The target was the Fe-S cluster assembly iron-binding protein IscA from Negativicutes.

Target sequence: MNIIIEPDARNYIMKKNKDKAITVTIARRPGGCCGGGCELQLPSVRLGIDPEKVQIYPKAVVEGINVYYVGDVAQRFKTVSVKLEKLLFLKKLIAAGK

Starting antibody Fv, with heavy (HC) and light (LC) chains each numbered sequentially: VH: QVQLKESGPGLVAPSQSLSITCTVSGFSLTSYFDNWVRQPPGKGLEWLGMIDSDGNTYYNSALKSRLSISKDNSKSQVFLKMNSLHTDDTARYYCARIDASSPEYWGQGTTLTVSS VL: DIQMTQSPASLSASVGETVTITCRASGNIDDDLAWYQQKQGKSPQLLVYYADSLMDGVPSRFSGSGSGTQYSLKINSLQPEDFGSYYCQHPDIEYSTFGGGTKLEIK

Computed backbone of the complex, before any changes:
């Protein structure tokens, strides 16, 4: 699995999280392109870690960022990209996968 | 119409737990974030935490050990739970929607009194 | 965590006056600052985001300014409906922080 962290996202992580860490999981969303009943499985990212759960997650280091991820992410996606999106007045890390 | 409405117990004894429900309409919890904010009588606003569209939770660090936020997307409900209540937790509790492309929406708030 | 120091805590003014409320962040927040108005007995309402962008429907007599760690909300030509409480906020998804508030009262 290839992990890409865009420069703005990297700078945000370094500034905002003392552990320089993110956690990537899988979000499930109802619906989809294939008709009703399909469930989309997409990567989801949060800033930081859950200390109790980090012990069981695989870890990668990408440009000085500690990336913790649920194992299914590597099985489902060749590439996960992490971007910083500017919402109305909030900034939020988002993940996309191929 | 976007609406949020908080409901809770009103009065709770110290050391007990709080459970407040935010019921939303006019939008999907899978597309927007829900924030919790409280305001003690005559005092300012305090952010408590947030649940994002994917279900990730974030908490005010001073309160994190006592807070839990969850949601049920199918029921359009967000839940705030707080343990080990103290009289200083007496406040009006709001839920609010934050979104990248829309104005914020706030509920009317619900009052919690922590008293013997 | 970023702390927000808002001043003054209370302010008395007459209709038609111009007032300025200030907010100082404990570190650089890169214009990630919002201003809220709260009228007595009502929920807060967002006025300004990204330090100087007005929400739709907010009168042009309101203006936000500042950068780095120092920010201000200016209200020109106060109207009766402008009295109430004002809060600044650093809206960070990890730890959103409100200032202590300013109560704007009619003189």
């Amino acid at each position: 699995m290839n992990i890409i962290i865009e420069p703005d996202a990297r700078n945000y992580i370094m500034k905002k999280n003392k552990d320089k860490a993110i956690t990537v999981t899988i979000a499930r969303r109802p619906g989809g392109c294939c008709g009703g009943g399909c469930e989309l499985q997409l990567p989801s990212v949060r800033l930081g870690i859950d200390p109790e759960k980090v012990q069981i997650y695989p870890k990668a280091v990408v440009e000085g960022i500690n990336v913790y991820y649920v194992g299914d992410v590597a099985q489902r996606f060749k590439t996960v990209s992490v971007k910083l999106e500017k919402l109305l007045f909030l900034k939020k890390l988002i993940a996309a996968g191929k | 119409q976007v609406q949020l409405k908080e409901s809770g117990p009103g009065l709770v004894a110290p050391s007990q737990s709080l459970s407040i429900t935010c019921t939303v309409s006019g939008f999907s919890l899978t597309s927007y974030f829900d924030n919790w904010v409280r305001q003690p009588p005559g005092k300012g606003l305090e952010w408590l935490g947030m649940i994002d569209s994917d279900g990730n939770t974030y908490y005010n660090s001073a309160l994190k050990s006592r807070l839990s936020i969850s949601k049920d997307n199918s029921k359009s409900q967000v839940f705030l739970k707080m343990n080990s209540l103290h009289t200083d937790d007496t406040a009006r509790y709001y839920c609010a929607r934050i979104d990248a492309s829309s104005p914020e929406y706030w509920g009317q708030g619900t009052t919690l009194t922590v008293s013997s | 965590d970023i702390q927000m120091t808002q001043s003054p805590a209370s302010l008395s003014a007459s209709v038609g006056e111009t007032v300025t409320i200030t907010c100082r962040a404990s570190g650089n927040i890169d214009d990630d600052l919002a201003w809220y108005q709260q009228k007595q007995g009502k929920s807060p309402q967002l006025l300004v985001y990204y330090a100087d962008s007005l929400m739709d429907g907010v009168p042009s007599r309101f203006s936000g300014s500042g950068s780095g760690t120092q920010y201000s909300l200016k209200i020109n030509s106060l109207q009766p409906e402008d009295f109430g409480s004002y809060y600044c906020q650093h809206p960070d998804i990890e730890y959103s922080t409100f200032g202590g508030g300013t109560k704007l009262e009619i003189k």

All structures and binding outcomes here came from computational prediction, not from measurement.

## Round 1

HC p.Asn56Asp with LC p.Glu94Arg ranked far worse than the starting baseline. In CDR-H2, HC Asn56 had hydrogen-bonded to target Ser44 and rested against target Arg46, while LC Glu94 in CDR-L3 had touched target Leu47. The variant could not be placed reliably, and this round alone could not separate the two mutations.

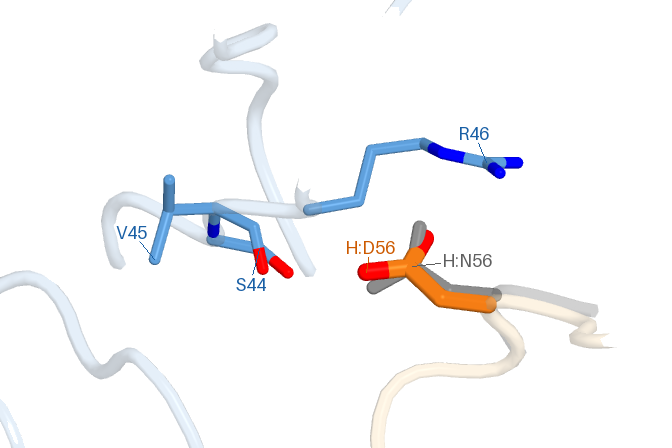
HC p.Asn56Asp near target Ser44, Val45 and Arg46, with the old side chain gray, the new one orange and target residues blue. Here and below, any dashes link polar atoms that lie close in one sampled model; some don't hold up in repeat predictions, and the text doesn't count them.

## Round 2

On its own, LC p.Glu94Arg sharply lowered predicted affinity. No dependable complex emerged, so this mutation sufficed to reproduce the previous setback. Its old contact with target Leu47 explained little, but turning an acid into a base probably created repulsion on a target face rich in lysine and arginine.

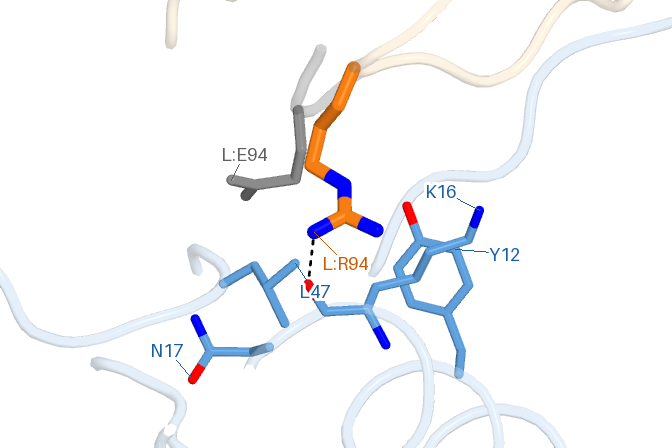
LC p.Glu94Arg near target Tyr12, Lys16, Asn17 and Leu47.

## Round 3

HC p.Ala100Gly was computed to be favorable and became the baseline. This CDR-H3 alanine had leaned on target Leu87 and made a backbone-to-backbone hydrogen bond with target Leu88. Glycine gave up the packing, kept the bond and added another to the target's Phe89 backbone. LC Glu94 also gained a hydrogen bond to target Tyr12. Removing the methyl group may have let the two loops fit more closely.

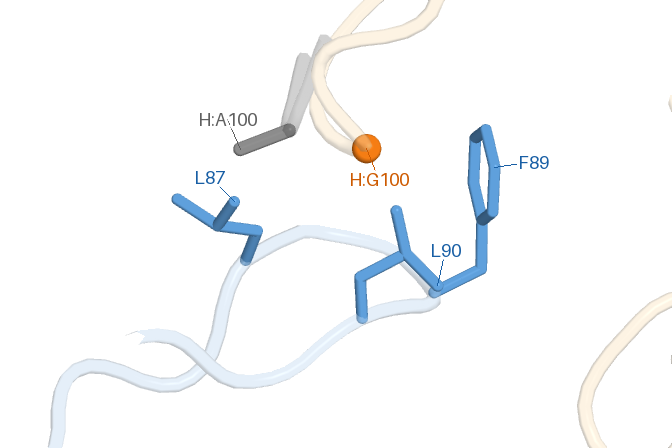
HC p.Ala100Gly near target Leu87, Phe89 and Leu90.

## Round 4

With HC p.Asn56Asp, LC p.Asp32Glu and LC p.Ile93Glu together, predicted affinity fell steeply. The model found no trustworthy binding arrangement. LC Asp32 in CDR-L1 had only grazed target Lys16 and Lys91, whereas LC Ile93 in CDR-L3 had nestled against target Leu90 and Lys92. Putting a charge into that nonpolar contact could have been costly, though it was not tested alone.

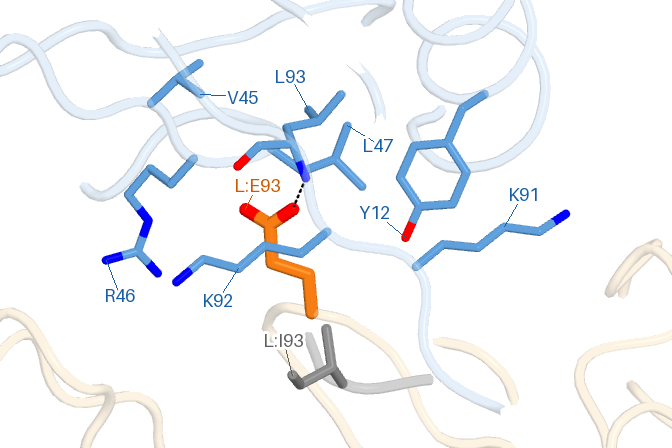
LC p.Ile93Glu near target Tyr12, Val45, Arg46, Leu47, Lys91, Lys92 and Leu93.

## Round 5

The pair HC p.Asn56Asp and HC p.Gly100Ser was predicted to bind much more weakly. It altered both the contact with target Ser44 and Arg46 and the glycine bonded to the backbone of target Leu88 and Phe89. With no credible structure of the complex, neither mutation could be singled out.

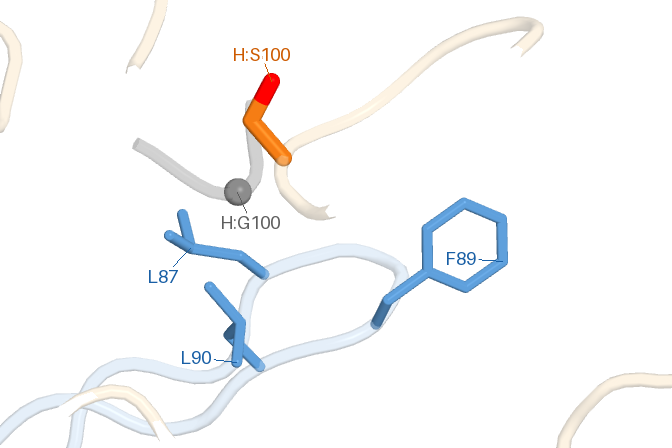
HC p.Gly100Ser near target Leu87, Phe89 and Leu90.

## Round 6

Combining HC p.Asp99Leu, LC p.Asp30Glu and LC p.Asp32Ser left predicted affinity about level, and the baseline stood. HC Leu99 packed against target Leu90, which the aspartate had hardly reached. LC Glu30 preserved the salt bridge to target Lys15, and LC Ser32 merely brushed target Phe89.

HC Phe33 and HC Ser102 gained contacts with target Leu87 and Leu88, respectively. However, HC Gly100 lost both backbone bonds and LC Pro91 left target Leu90, so gains and losses may have cancelled.

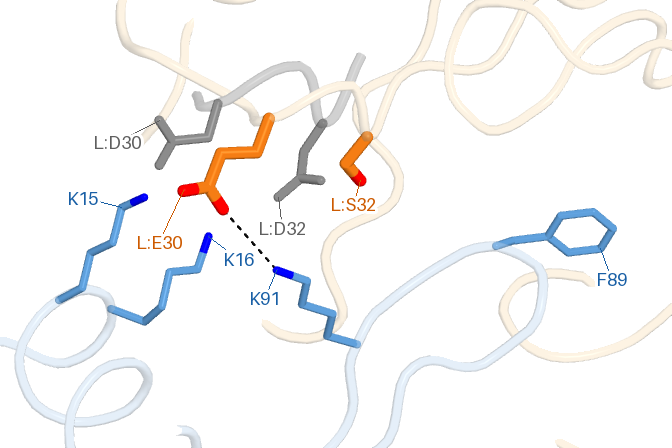
LC p.Asp30Glu and LC p.Asp32Ser near target Lys15, Lys16, Phe89 and Lys91.

## Round 7

HC p.Gly100Ser alone ranked worse. Serine lost both backbone bonds to target Leu88 and Phe89, keeping only a faint contact with Leu88. The bond between LC Glu94 and target Tyr12 also disappeared, although HC Phe33 gained packing with target Leu87. Since glycine outranked both alanine and serine, this position seemed to favor flexibility or the absence of a side chain.

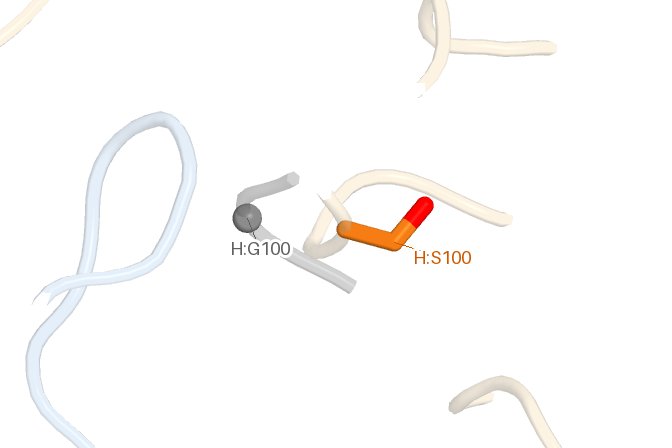
Close-up of HC p.Gly100Ser, with no target residue near enough to be drawn.

## Round 8

HC p.Asp52Phe was computed to be strongly unfavorable. The CDR-H2 aspartate had lain against target Lys92 and formed a salt bridge with it, and the variant had no convincing placement. A bulky, neutral ring could not replace that charge pairing and may also have crowded the lysine.

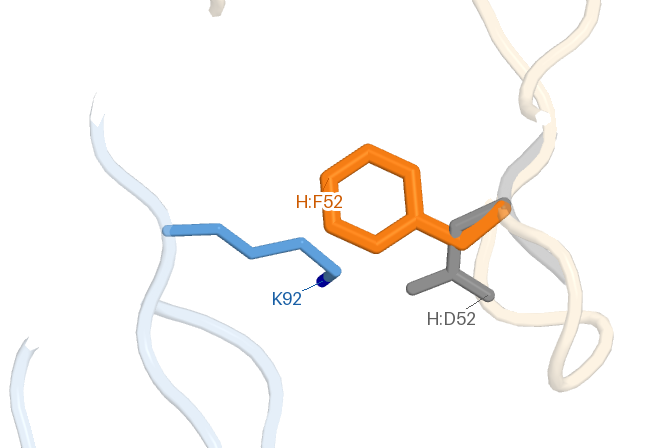
HC p.Asp52Phe beside target Lys92.

## Round 9

The triple mutant HC p.Tyr58Asp, HC p.Asp99Glu and HC p.Ser101Leu ranked far below the baseline. HC Tyr58 in CDR-H2 had packed against target Arg46 and hydrogen-bonded to the backbone of target Leu47. The two CDR-H3 residues had only skimmed the target's Leu87–Leu90 stretch. Losing the ring was a plausible cause, but without a reliable complex, crowding in CDR-H3 could not be excluded.

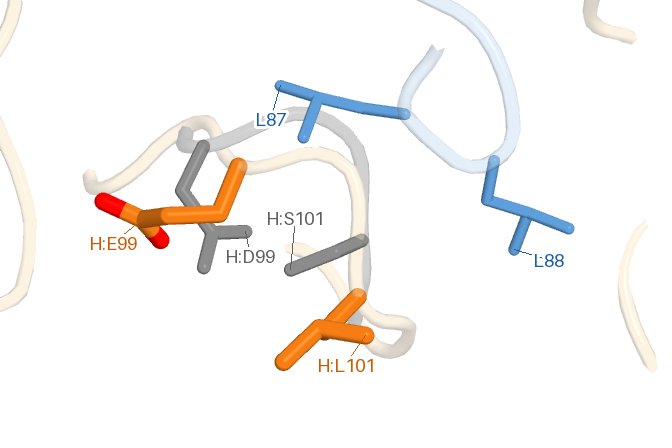
HC p.Asp99Glu and HC p.Ser101Leu near target Leu87 and Leu88.

## Round 10

With HC p.Leu29His, HC p.Asn56Asp and LC p.Asp32Glu, predicted affinity rose, and all three were carried forward. The antibody shifted on the target. HC Asp56 traded the asparagine's contacts with target Ser44 and Arg46 for salt bridges to target Arg29 and Lys92. The longer LC Glu32 formed salt bridges with target Lys16 and Lys91, previously only grazed.

HC Phe33 gained packing with target Leu87 and Leu90. HC Asp54 lost its contacts with target Ala27 and Ser44, and swapped its salt bridge to target Arg29 for a backbone hydrogen bond.

The added charge pairs suited this basic surface, but no mutation could take sole credit. Position 29 in CDR-H1 made no lasting target contact before or after. Both acidic mutations had also appeared in round 4, so their effect apparently depended on omitting LC p.Ile93Glu, adding HC p.Leu29His, or both.

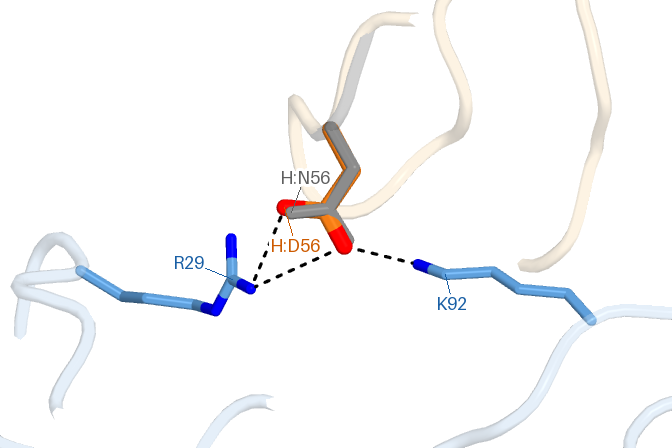
HC p.Asn56Asp beside target Arg29 and Lys92.

## Round 11

HC p.Tyr58Phe ranked about the same and was not kept. The ring stayed against target Arg46 and also reached target Lys92, suggesting that the hydroxyl was dispensable. HC Phe33 gained contact with target Glu85, but HC Asp52 came close to that same acid, and HC Asp54 lost a salt bridge to target Lys92.

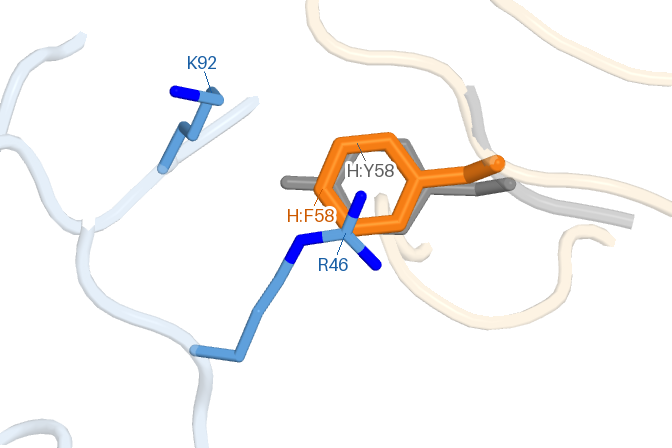
HC p.Tyr58Phe beside target Arg46 and Lys92.

## Round 12

The variant carrying HC p.Ser31Arg and LC p.Tyr49Ile was predicted to bind more tightly, making it the new baseline. In CDR-H1, arginine replaced serine's hydrogen bond to target Glu85 with a salt bridge, while coming near the like charge of target Lys92. In the framework, LC Ile49 kept tyrosine's packing against target Leu88 and Phe89.

LC Met55 also gained contact with target Leu88, while HC Asp56 stopped packing against target Lys92. Either the new charge pair or a better nonpolar fit could have produced the gain.

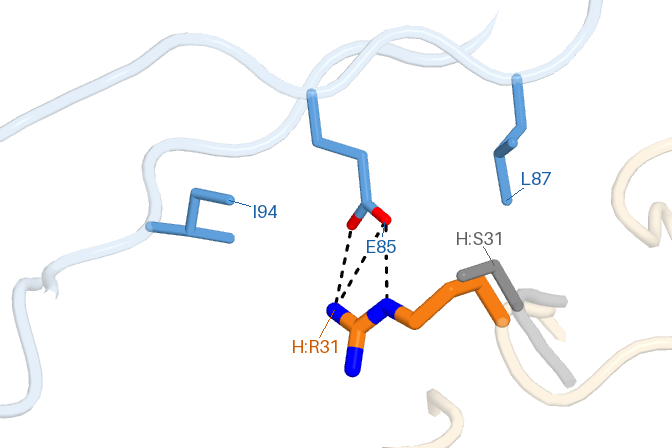
HC p.Ser31Arg near target Glu85, Leu87 and Ile94.

## Round 13

HC p.Tyr58Phe plus HC p.Ser102Asp made no clear difference to predicted affinity, and neither was retained. Phenylalanine again lay against target Arg46 and Lys92, with the same neighboring changes as in round 11. HC Arg31 moved away from target Lys92, and HC Asp56 regained packing there. In CDR-H3, HC Ser102 had scarcely touched target Leu88, and aspartate found no stable partner.

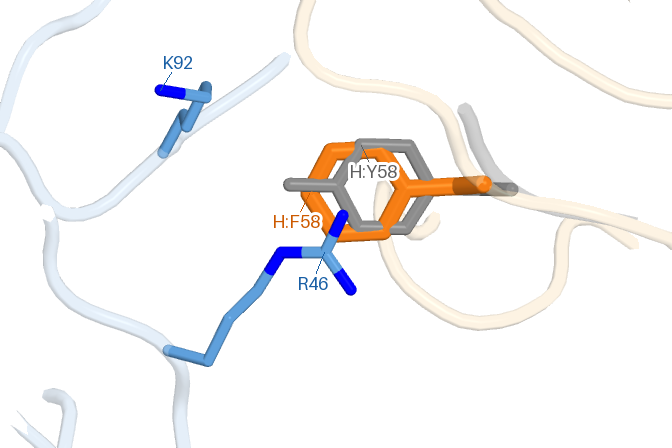
HC p.Tyr58Phe with target Arg46 and Lys92.

## Round 14

Together, HC p.Asp52Glu and LC p.Ile93Ala were computed to be unfavorable. Both residues still touched target Lys92, and the glutamate kept the salt bridge. However, HC Asp54 and HC Asp56 lost their bridges to that lysine, and LC Ile49 lost target Leu88.

HC Tyr58 gained packing and a hydrogen bond with target Lys92, and HC Arg31 packed against target Glu85, evidently without compensating. The longer acid or the smaller nonpolar side chain may have disturbed the arrangement around the lysine.

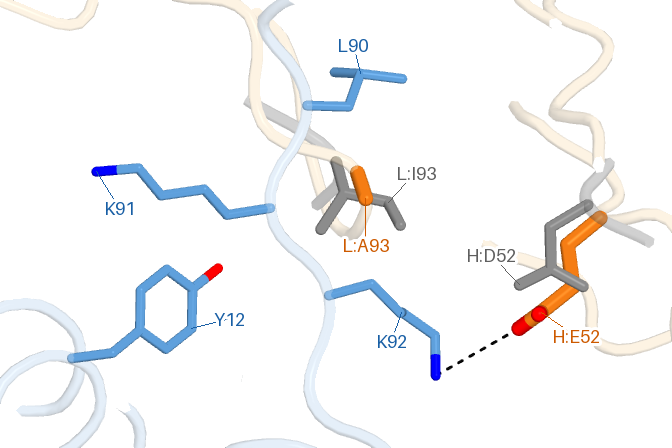
LC p.Ile93Ala and HC p.Asp52Glu near target Tyr12, Leu90, Lys91 and Lys92.

## Round 15

For HC p.Tyr58Trp, LC p.Ile49Tyr and LC p.Met55Tyr, predicted binding was essentially unchanged, so the baseline remained. Tryptophan kept the contact with target Arg46 and added target Lys92, against which HC Asp52 no longer packed. LC Tyr49 still covered target Leu88 and Phe89, and LC Tyr55 in CDR-L2 took over methionine's contact with Leu88. These sites seemed tolerant of large rings, at least in combination.

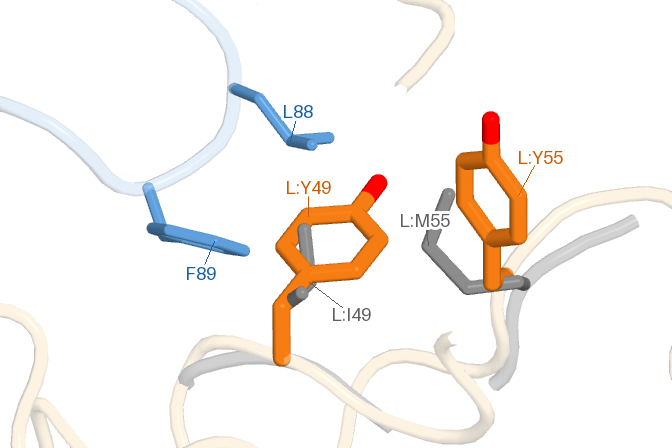
LC p.Ile49Tyr and LC p.Met55Tyr beside target Leu88 and Phe89.

## Round 16

HC p.Phe33Glu, HC p.Asp52Glu and HC p.Tyr58Asp together ranked far worse. No reliable complex was obtained. The mutations removed the CDR-H1 ring lying against target Leu87, Leu90 and Lys92, removed the ring on target Arg46, and lengthened an acid paired with Lys92. Extra negative charge apparently could not replace aromatic packing, although the individual effects were unresolved.

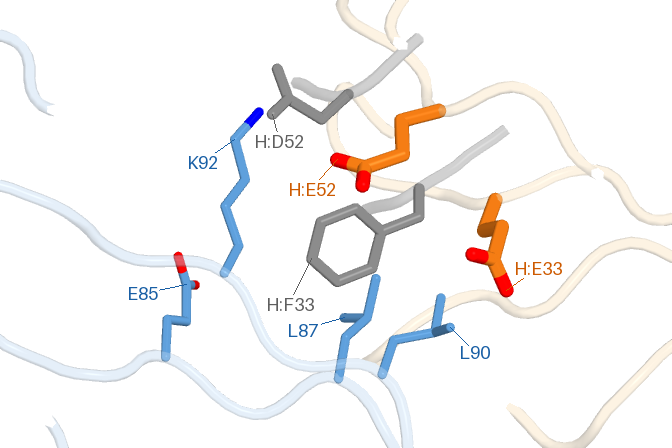
HC p.Phe33Glu and HC p.Asp52Glu near target Glu85, Leu87, Leu90 and Lys92.

## What the predictions favored

The best design came from round 12 and ranked far better than the start, with a moderately confident predicted interface. It carried HC p.Leu29His, p.Ser31Arg, p.Asn56Asp and p.Ala100Gly, plus LC p.Asp32Glu and p.Tyr49Ile.

Final sequence: VH: QVQLKESGPGLVAPSQSLSITCTVSGFSHTRYFDNWVRQPPGKGLEWLGMIDSDGDTYYNSALKSRLSISKDNSKSQVFLKMNSLHTDDTARYYCARIDGSSPEYWGQGTTLTVSS VL: DIQMTQSPASLSASVGETVTITCRASGNIDDELAWYQQKQGKSPQLLVIYADSLMDGVPSRFSGSGSGTQYSLKINSLQPEDFGSYYCQHPDIEYSTFGGGTKLEIK

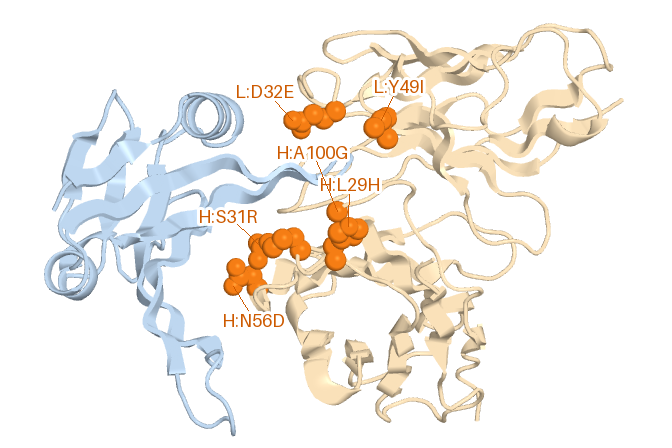
The final complex, with the target pale blue, the binder pale orange and side chains that differ from the start shown as orange spheres.

The predictions favored nonpolar or aromatic side chains around the target's Leu87–Leu90 stretch. HC Phe33, Met50 and Ile98 covered it together with LC Ala34, Leu46, Ile49, Tyr50, Met55 and Pro91. Glycine was preferred at HC 100, although its backbone bonds did not persist in the final model.

Around that patch, the models favored matched charges. HC Asp52, Asp54 and Asp56 converged on target Lys92, with LC Ile93 packed alongside and HC Asp56 also reaching target Arg29. LC Asp30, Glu32 and Asp92 served the target's Lys15, Lys16 and Lys91. Target Arg46 paired with LC Glu94 and rested against an aromatic residue at HC 58, while target Glu85 suited a base at HC 31.

The clearest things to avoid were arginine at LC 94, phenylalanine at HC 52 and serine at HC 100. Acids at HC 33, HC 58 and LC 93 were also suspect, though tested only in combinations. Overall, the predictions favored acids that reached a basic partner while leaving the nonpolar contacts intact.